Side-chain edits to a minibinder against a sporulation protein from Oscillospiraceae

The site on this Oscillospiraceae sporulation protein poses a mixed chemical problem. Its strands offer nonpolar side chains to cover and backbone groups that need hydrogen-bond partners, while the neighbouring loops carry polar and charged residues. A 91-residue minibinder meets this surface with its first helix and first strand. All structures and outcomes here come from computation, and none is measured.

The target sequence, possibly one domain of the protein: MGDKKRLARAGLEVMDRLDLPGELAAGVGRMELVGDRQFYMEQHRGVLRYSTEVIDIAAANMTVRITGRELQLLAMTDRELRISGTITAIELLT

The starting binder: SEEEREKAERERIMILKIAVVVYKLIKKLEAKGIVESWEFVPSENEEGKVVVNIEIKLKNGKTIKLEFIVEDIEDPDEVEKIIKEEIKKYQ

Backbone model:
Amino acid sequence: MGDKKRLARAGLEVMDRLDLPGELAAGVGRMELVGDRQFYMEQHRGVLRYSTEVIDIAAANMTVRITGRELQLLAMTDRELRISGTITAIELLT
Amino acid sequence: SEEEREKAERERIMILKIAVVVYKLIKKLEAKGIVESWEFVPSENEEGKVVVNIEIKLKNGKTIKLEFIVEDIEDPDEVEKIIKEEIKKYQ
Repeated sequence: MGDKKRLARAGLEVMDRLDLPGELAAGVGRMELVGDRQFYMEQHRGVLRYSTEVIDIAAANMTVRITGRELQLLAMTDRELRISGTITAIELLT
Repeated sequence: SEEEREKAERERIMILKIAVVVYKLIKKLEAKGIVESWEFVPSENEEGKVVVNIEIKLKNGKTIKLEFIVEDIEDPDEVEKIIKEEIKKYQ
């Protein structure tokens, strides 16, 4: 029981790290979703549009659309942003 | 209550409006070589009011820290104006 849970978490972490080379090469930052409650993104180019249930975030050659309820900005820097709420969809719009 | 939920929703939207305006300003100032980095963090102050904390590090080594009480902001452009004024003090 515990060993399988530990291996699953370790496997997930390894997959996240394996995405780093592509992110650096394309100029597209890492994105993380923690359950359906938090979205994290690097190398954003700002928030393009927003409403009570949708937030559009610019990236290098796409728009990231977060759909949900009670979406709110937790933090934003020149490199990173975090959004919380109940997230029901994430779309990569090219 | 319904009134409390509606206020919370308005404040979440105002925070995003402020973030959009501030981001656009900061990108212009970064392009001019004035701003090195910045951070925008919504929070609550000691009185439990919703605030946004904005920290701006200038290329000349100075750091500006501002806190805005969200319910007191009627127009996000007011935040932009205050930031411009504060930055001018260090130029």

Each mutant is built on the best design so far, called the reference, and compared with it. Edits always name binder residues.

The modeled complex suggests that p.Val20Leu with p.Trp38Gln greatly loosens binding. In the reference, Val20 on the helix rests against target Val47 and Tyr50, and Trp38 on the strand covers target Met76, Thr77 and Asp78. The mutant has no reliable placement. Crowding by leucine or loss of the broad indole ring could be responsible.

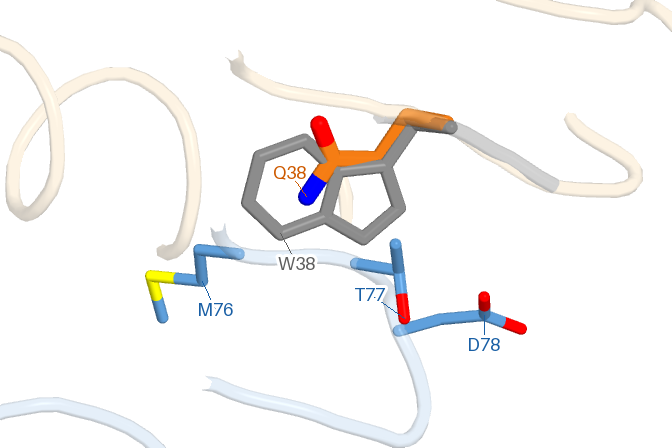
Close-up of p.Trp38Gln overlaid on the earlier pose by target Met76, Thr77 and Asp78, with the old side chain gray, the new one orange and target residues blue. Dashes in these pictures mark polar contacts in a single prediction; some don't hold up in repeat predictions, and the text doesn't count them.

When p.Glu30Trp is applied, contact with the target should weaken sharply. Helix residue Glu30 lies near target Asp78, so removing its charge might seem helpful, yet the docking becomes uncertain. A bulky aromatic ring may be a poor match for this polar spot.

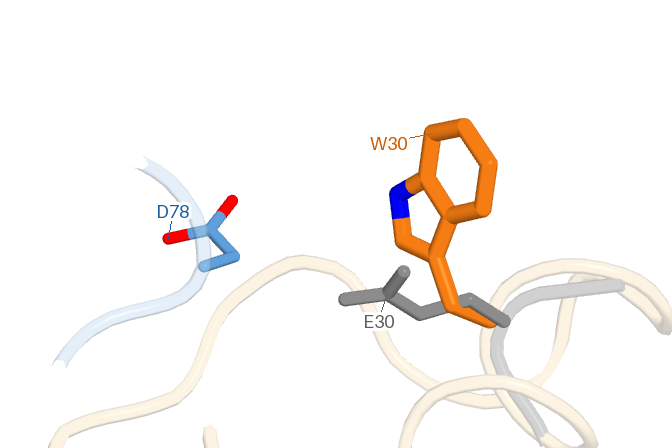
The p.Glu30Trp edit overlaid on the earlier pose, with target Asp78.

The predicted affinity conferred by p.Glu9Arg with p.Leu16Arg trails far behind that of the reference. Glu9 leans on target Thr52, and Leu16 on target Tyr50 and Ile55. No dependable pose emerges. Burying a charge against that nonpolar pair is a plausible cost, although neither helix edit is tested alone.

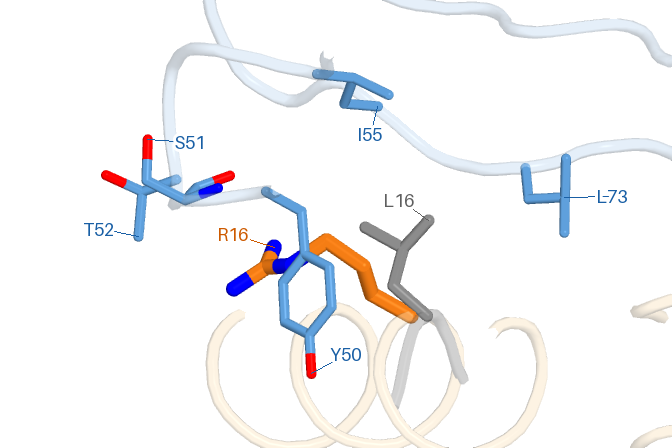
The p.Leu16Arg edit overlaid on the earlier pose, with target Tyr50, Ser51, Thr52, Ile55 and Leu73.

Computationally, the binder carrying p.Tyr23Ser compares very unfavorably with the reference. Tyr23 reaches from the helix to target His44, Arg45, Gly46 and Met76, and hydrogen-bonds to the Arg45 backbone. The mutant cannot be placed with confidence. Serine keeps a hydroxyl but probably lacks the reach and surface to do either job.

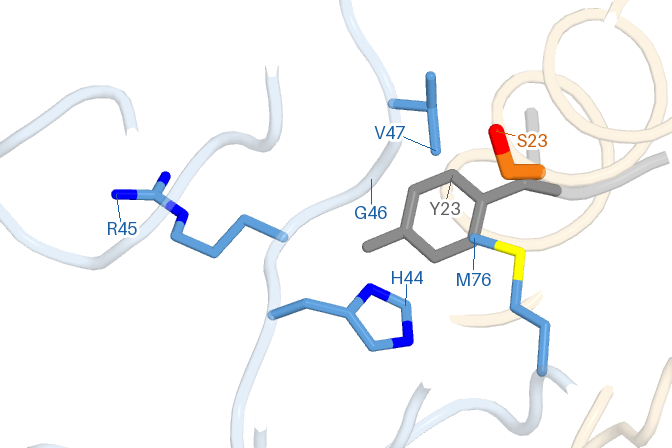
The p.Tyr23Ser edit with target His44, Arg45, Gly46, Val47 and Met76.

With p.Leu16Ile and p.Lys17Arg, interaction with the target is predicted to be strongly disfavored. Both original residues touch target Tyr50, and Leu16 also meets target Ile55. The edits preserve hydrophobicity and charge, yet the pose becomes doubtful, which suggests that side-chain shape matters at one or both positions.

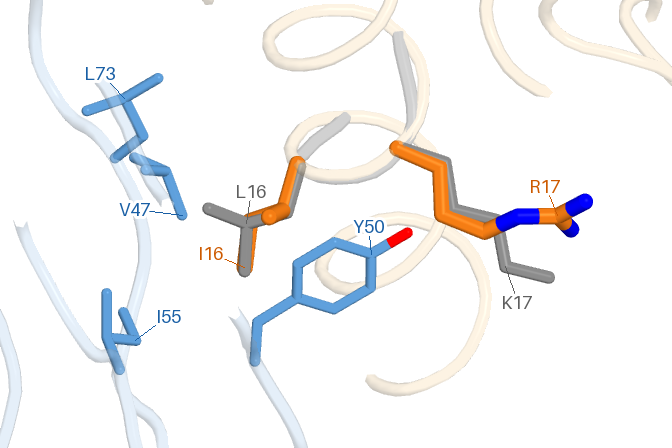
The p.Leu16Ile and p.Lys17Arg edits overlaid on the earlier pose, with target Val47, Tyr50, Ile55 and Leu73.

Modeling indicates that p.Tyr23His loosens binding, again without a trustworthy pose. Histidine retains a ring and can form hydrogen bonds, but it is shorter than tyrosine. Like serine, it may be unable to cover target Met76 while reaching the target's Arg45 backbone.

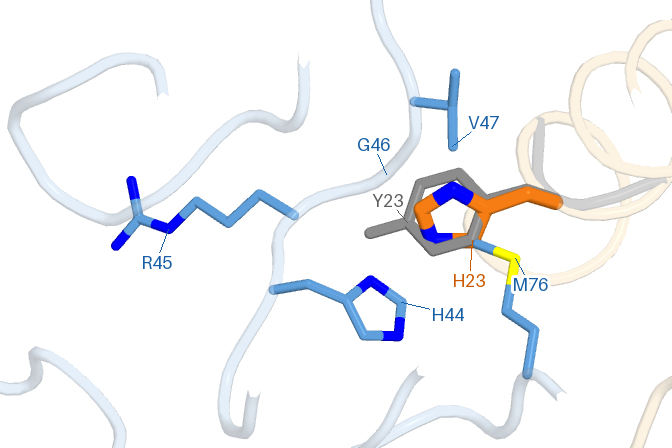
The p.Tyr23His edit overlaid on the earlier pose, with target His44, Arg45, Gly46, Val47 and Met76.

When p.Val20Ile is applied, contact should weaken. Isoleucine adds only one carbon to the side chain facing target Val47 and Tyr50, but the complex is no longer well defined. Taken with the earlier leucine mutant, this hints that there is little spare room.

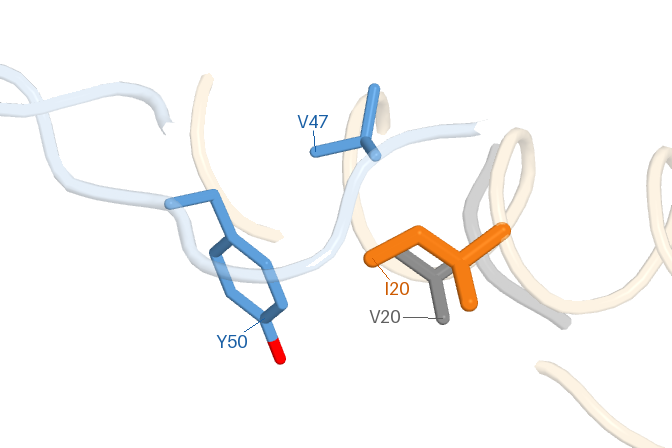
The p.Val20Ile edit with target Val47 and Tyr50.

The computed affinity with p.Ile15Leu falls far short of the reference. Ile15, on the helix, only grazes target Leu73, and its isomer leaves the binding mode unresolved. So faint a contact does not explain so large a loss.

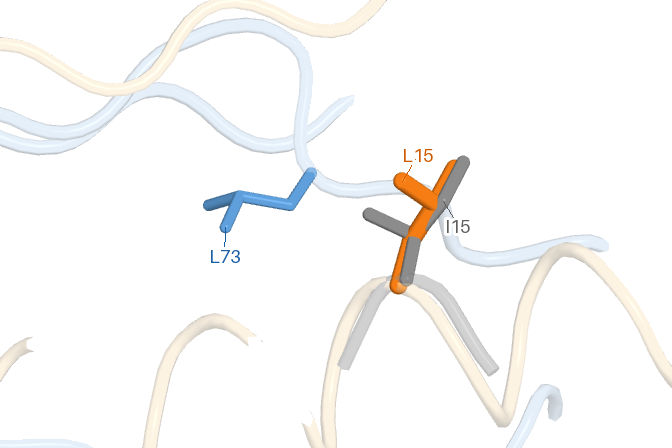
The p.Ile15Leu edit with target Leu73.

In the calculation, the binder carrying p.Ser37Lys binds less well than the reference. Ser37, on the strand, makes marginal contact with target Asp78. Lysine could in principle pair with that acid, but there is no reliable pose to show such a pairing or to explain the loss.

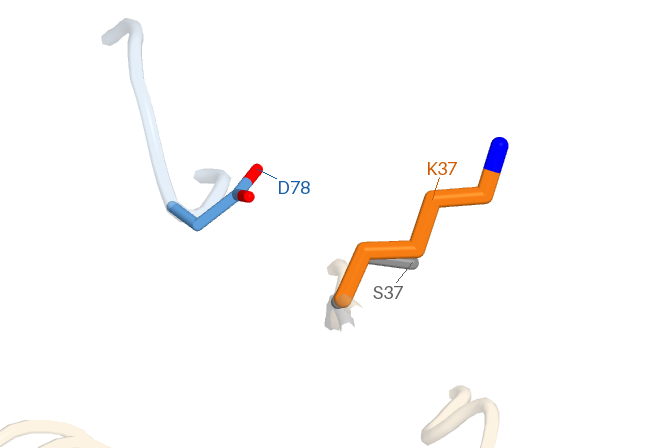
The p.Ser37Lys edit with target Asp78.

With p.Leu16Asp and p.Phe40Met, interaction is expected to be heavily disfavored, and the placement is uncertain. Aspartate puts a charge where leucine meets target Tyr50 and Ile55. Methionine replaces the ring of Phe40, a strand residue that lies against target Leu73 and Met76 and shares a backbone hydrogen bond with Met76. Either edit could spoil nonpolar packing.

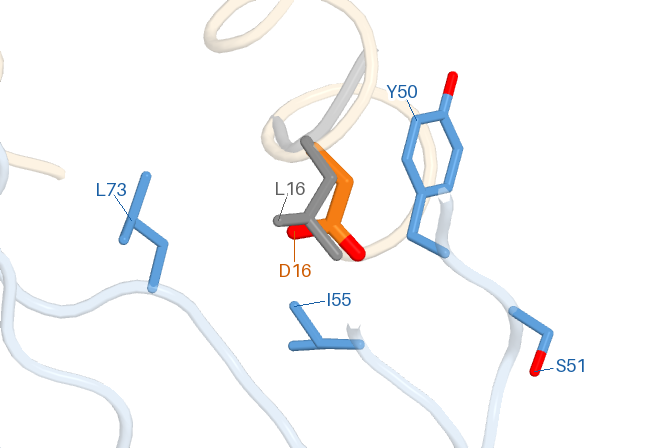
The p.Leu16Asp edit overlaid on the earlier pose, with target Tyr50, Ser51, Ile55 and Leu73.

The modeled complex suggests that p.Arg12Gln tightens binding. On the helix, Arg12 contacts target Glu70 and Gln72, whereas the shorter, neutral glutamine keeps only Gln72. Elsewhere, binder Trp38 gains a backbone-to-backbone hydrogen bond with target Asp78, and binder Glu30 is no longer close to that acid, while binder Glu9 and Ile13 release target Thr52. The binder may be settling into better strand pairing. This mutant becomes the reference.

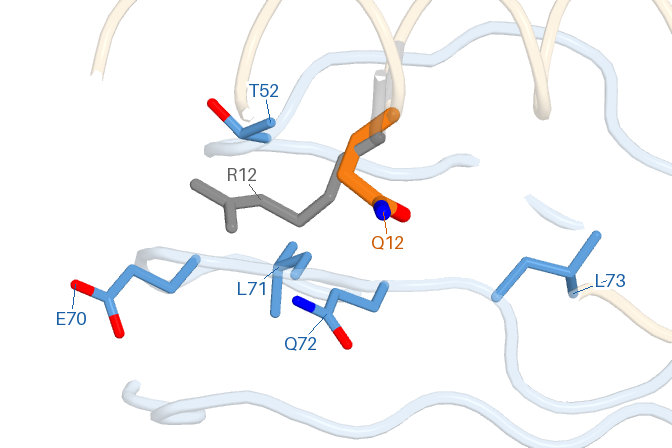
The p.Arg12Gln edit with target Thr52, Glu70, Leu71, Gln72 and Leu73.

When p.Ile13Lys is applied, contact should weaken greatly. In the current reference, Ile13 on the helix sits against target Tyr50 and Ser51. Lysine yields no convincing pose, perhaps because a flexible, charged chain covers the tyrosine less well than a compact, branched one.

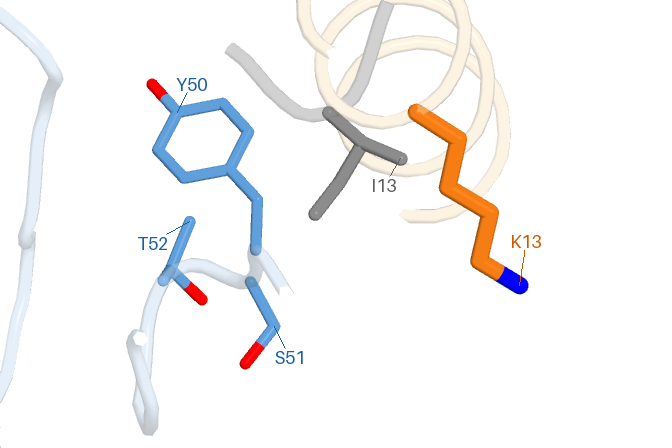
The p.Ile13Lys edit with target Tyr50, Ser51 and Thr52.

The predicted affinity conferred by p.Val20Met with p.Glu39Gln trails that of the reference. Met20 keeps target Val47 but loses Tyr50, and binder Leu16 loses target Ile55. On the strand, Gln39 touches target Thr77 just as glutamate does. The lost contacts point toward an oversized residue at position 20, though the two edits are not separated.

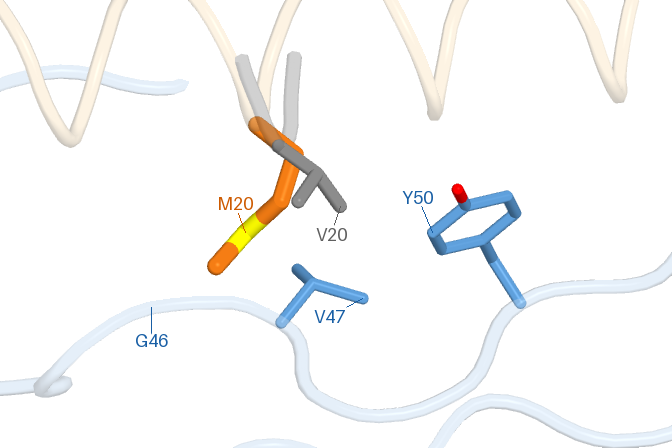
The p.Val20Met edit with target Gly46, Val47 and Tyr50.

Computationally, the binder carrying p.Glu39Lys binds far more favorably than the reference. Lys39 still rests on target Thr77, while the backbone of binder Trp38 gains another hydrogen bond to target Asp78 and binder Glu9 regains target Thr52. Reversing the charge may ease the strand's approach to Asp78, although no salt bridge appears. This mutant, which retains Gln12, is the new reference.

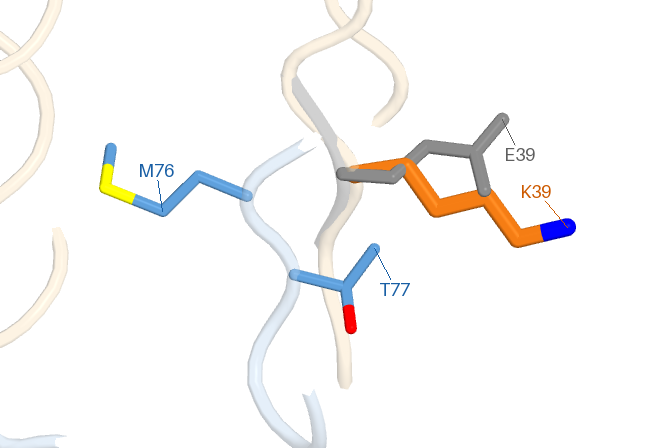
The p.Glu39Lys edit with target Met76 and Thr77.

With p.Glu30Lys, interaction is predicted to be strongly disfavored. Glu30 now only brushes target Asp78, and lysine forms a salt bridge with it. However, the backbone-to-backbone hydrogen bond between binder Trp38 and Asp78 disappears. An exposed ion pair may be poor compensation for disturbed strand pairing.

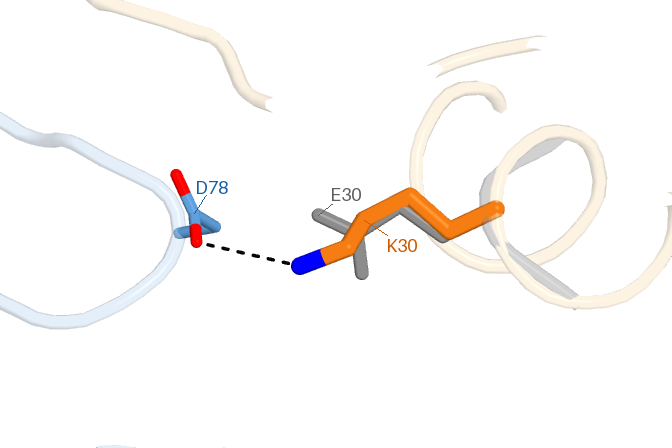
The p.Glu30Lys edit with target Asp78, the old binder overlaid on the new pose.

Modeling indicates that p.Ala19Gly loosens binding considerably. Ala19 lightly touches target Leu73 and Met76, and glycine keeps only the faint Met76 contact. Binder Glu9 also loses target Thr52, and binder Trp38 loses a hydrogen bond to target Asp78. Removing the methyl group may both leave a gap and make the helix less stable.

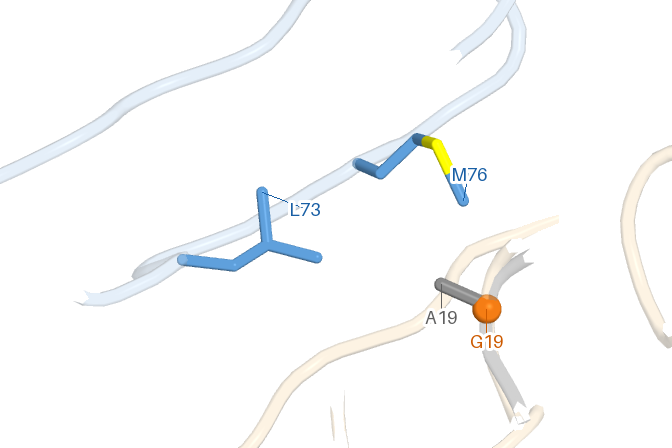
The p.Ala19Gly edit with target Leu73 and Met76.

When p.Pro42Ala and p.Val50Thr are applied, contact should weaken sharply. Pro42 skims target Leu73, Leu74 and Ala75. Alanine, which has the amide hydrogen that proline lacks, makes a backbone hydrogen bond with Leu74. But binder Trp38 loses both hydrogen bonds to target Asp78, and binder Glu30 again lies near that acid. Binder position 50, on the second strand, has no lasting target contact before or after, so any effect there is probably through the fold. Pairing seems to be gained at one end of the first strand at the expense of the other.

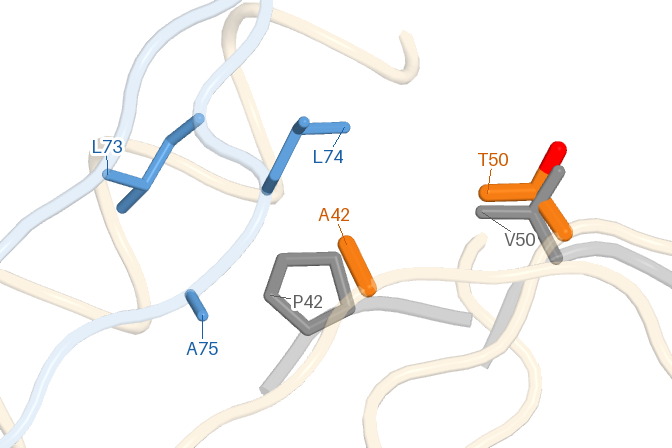
The p.Pro42Ala and p.Val50Thr mutant with target Leu73, Leu74 and Ala75.

The predicted affinity conferred by p.Leu16Phe with p.Phe40Tyr exceeds that of the reference. Phe16 keeps the leucine's contacts with target Tyr50, Ile55 and Leu73. Tyr40 keeps target Leu73 and Met76, including the backbone hydrogen bond. Binder Gln12 now meets target Thr52 and hydrogen-bonds to the target's Leu73 backbone, and binder Ile15 settles against Leu73. Binder Glu9 gives up target Thr52, and binder Val20 gives up target Val47. The larger side chains may fill the interface more fully, but neither can be credited alone. Both edits are kept.

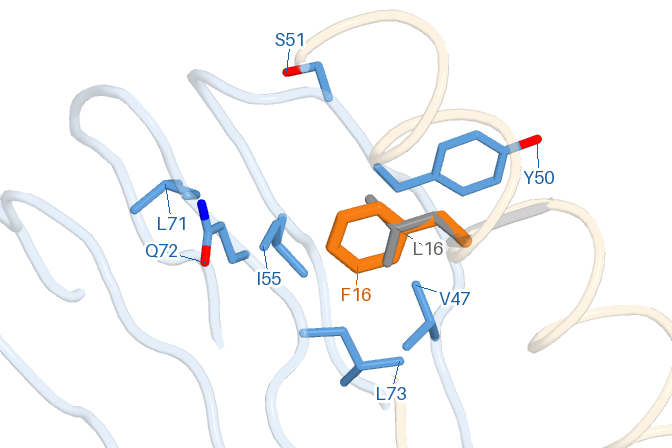
The p.Leu16Phe edit with target Val47, Tyr50, Ser51, Ile55, Leu71, Gln72 and Leu73.

This last mutant is the best overall, combining p.Arg12Gln, p.Leu16Phe, p.Glu39Lys and p.Phe40Tyr. Its interface is modeled with confidence, and it is predicted to bind far better than the starting design, even though binder Glu9 lies near the like-charged target Glu53.

The final sequence: SEEEREKAEREQIMIFKIAVVVYKLIKKLEAKGIVESWKYVPSENEEGKVVVNIEIKLKNGKTIKLEFIVEDIEDPDEVEKIIKEEIKKYQ

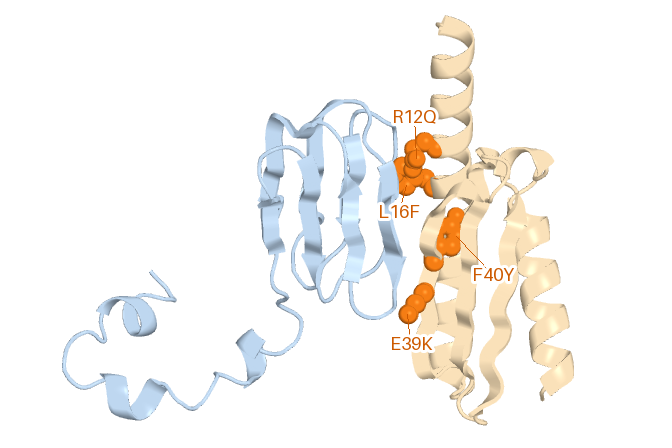
The whole final complex, with the target pale blue, the binder pale orange and side chains that differ from the start as orange spheres.

Against this target, the predictions favor a helix that covers target Tyr50, Ile55, Leu73 and Met76 with closely fitted nonpolar side chains: isoleucine at binder positions 13 and 15, phenylalanine at 16 (tested only alongside Tyr40), alanine at 19 and nothing larger than valine at 20, with Lys17 also lying against Tyr50. Neutral glutamine at 12 and full-length tyrosine at 23 supply hydrogen bonds to the target backbone. Alongside the helix, they favor a strand that pairs with target Met76 and Asp78, carrying tryptophan at 38, lysine at 39 and an aromatic ring at 40.

The predictions argue against charge at binder positions 13 and 16, shorter residues at 19 and 23, and tryptophan or lysine in place of Glu30. They also discourage lysine at 37, and any new salt bridge or hydrogen bond that comes at the cost of backbone pairing with target Asp78.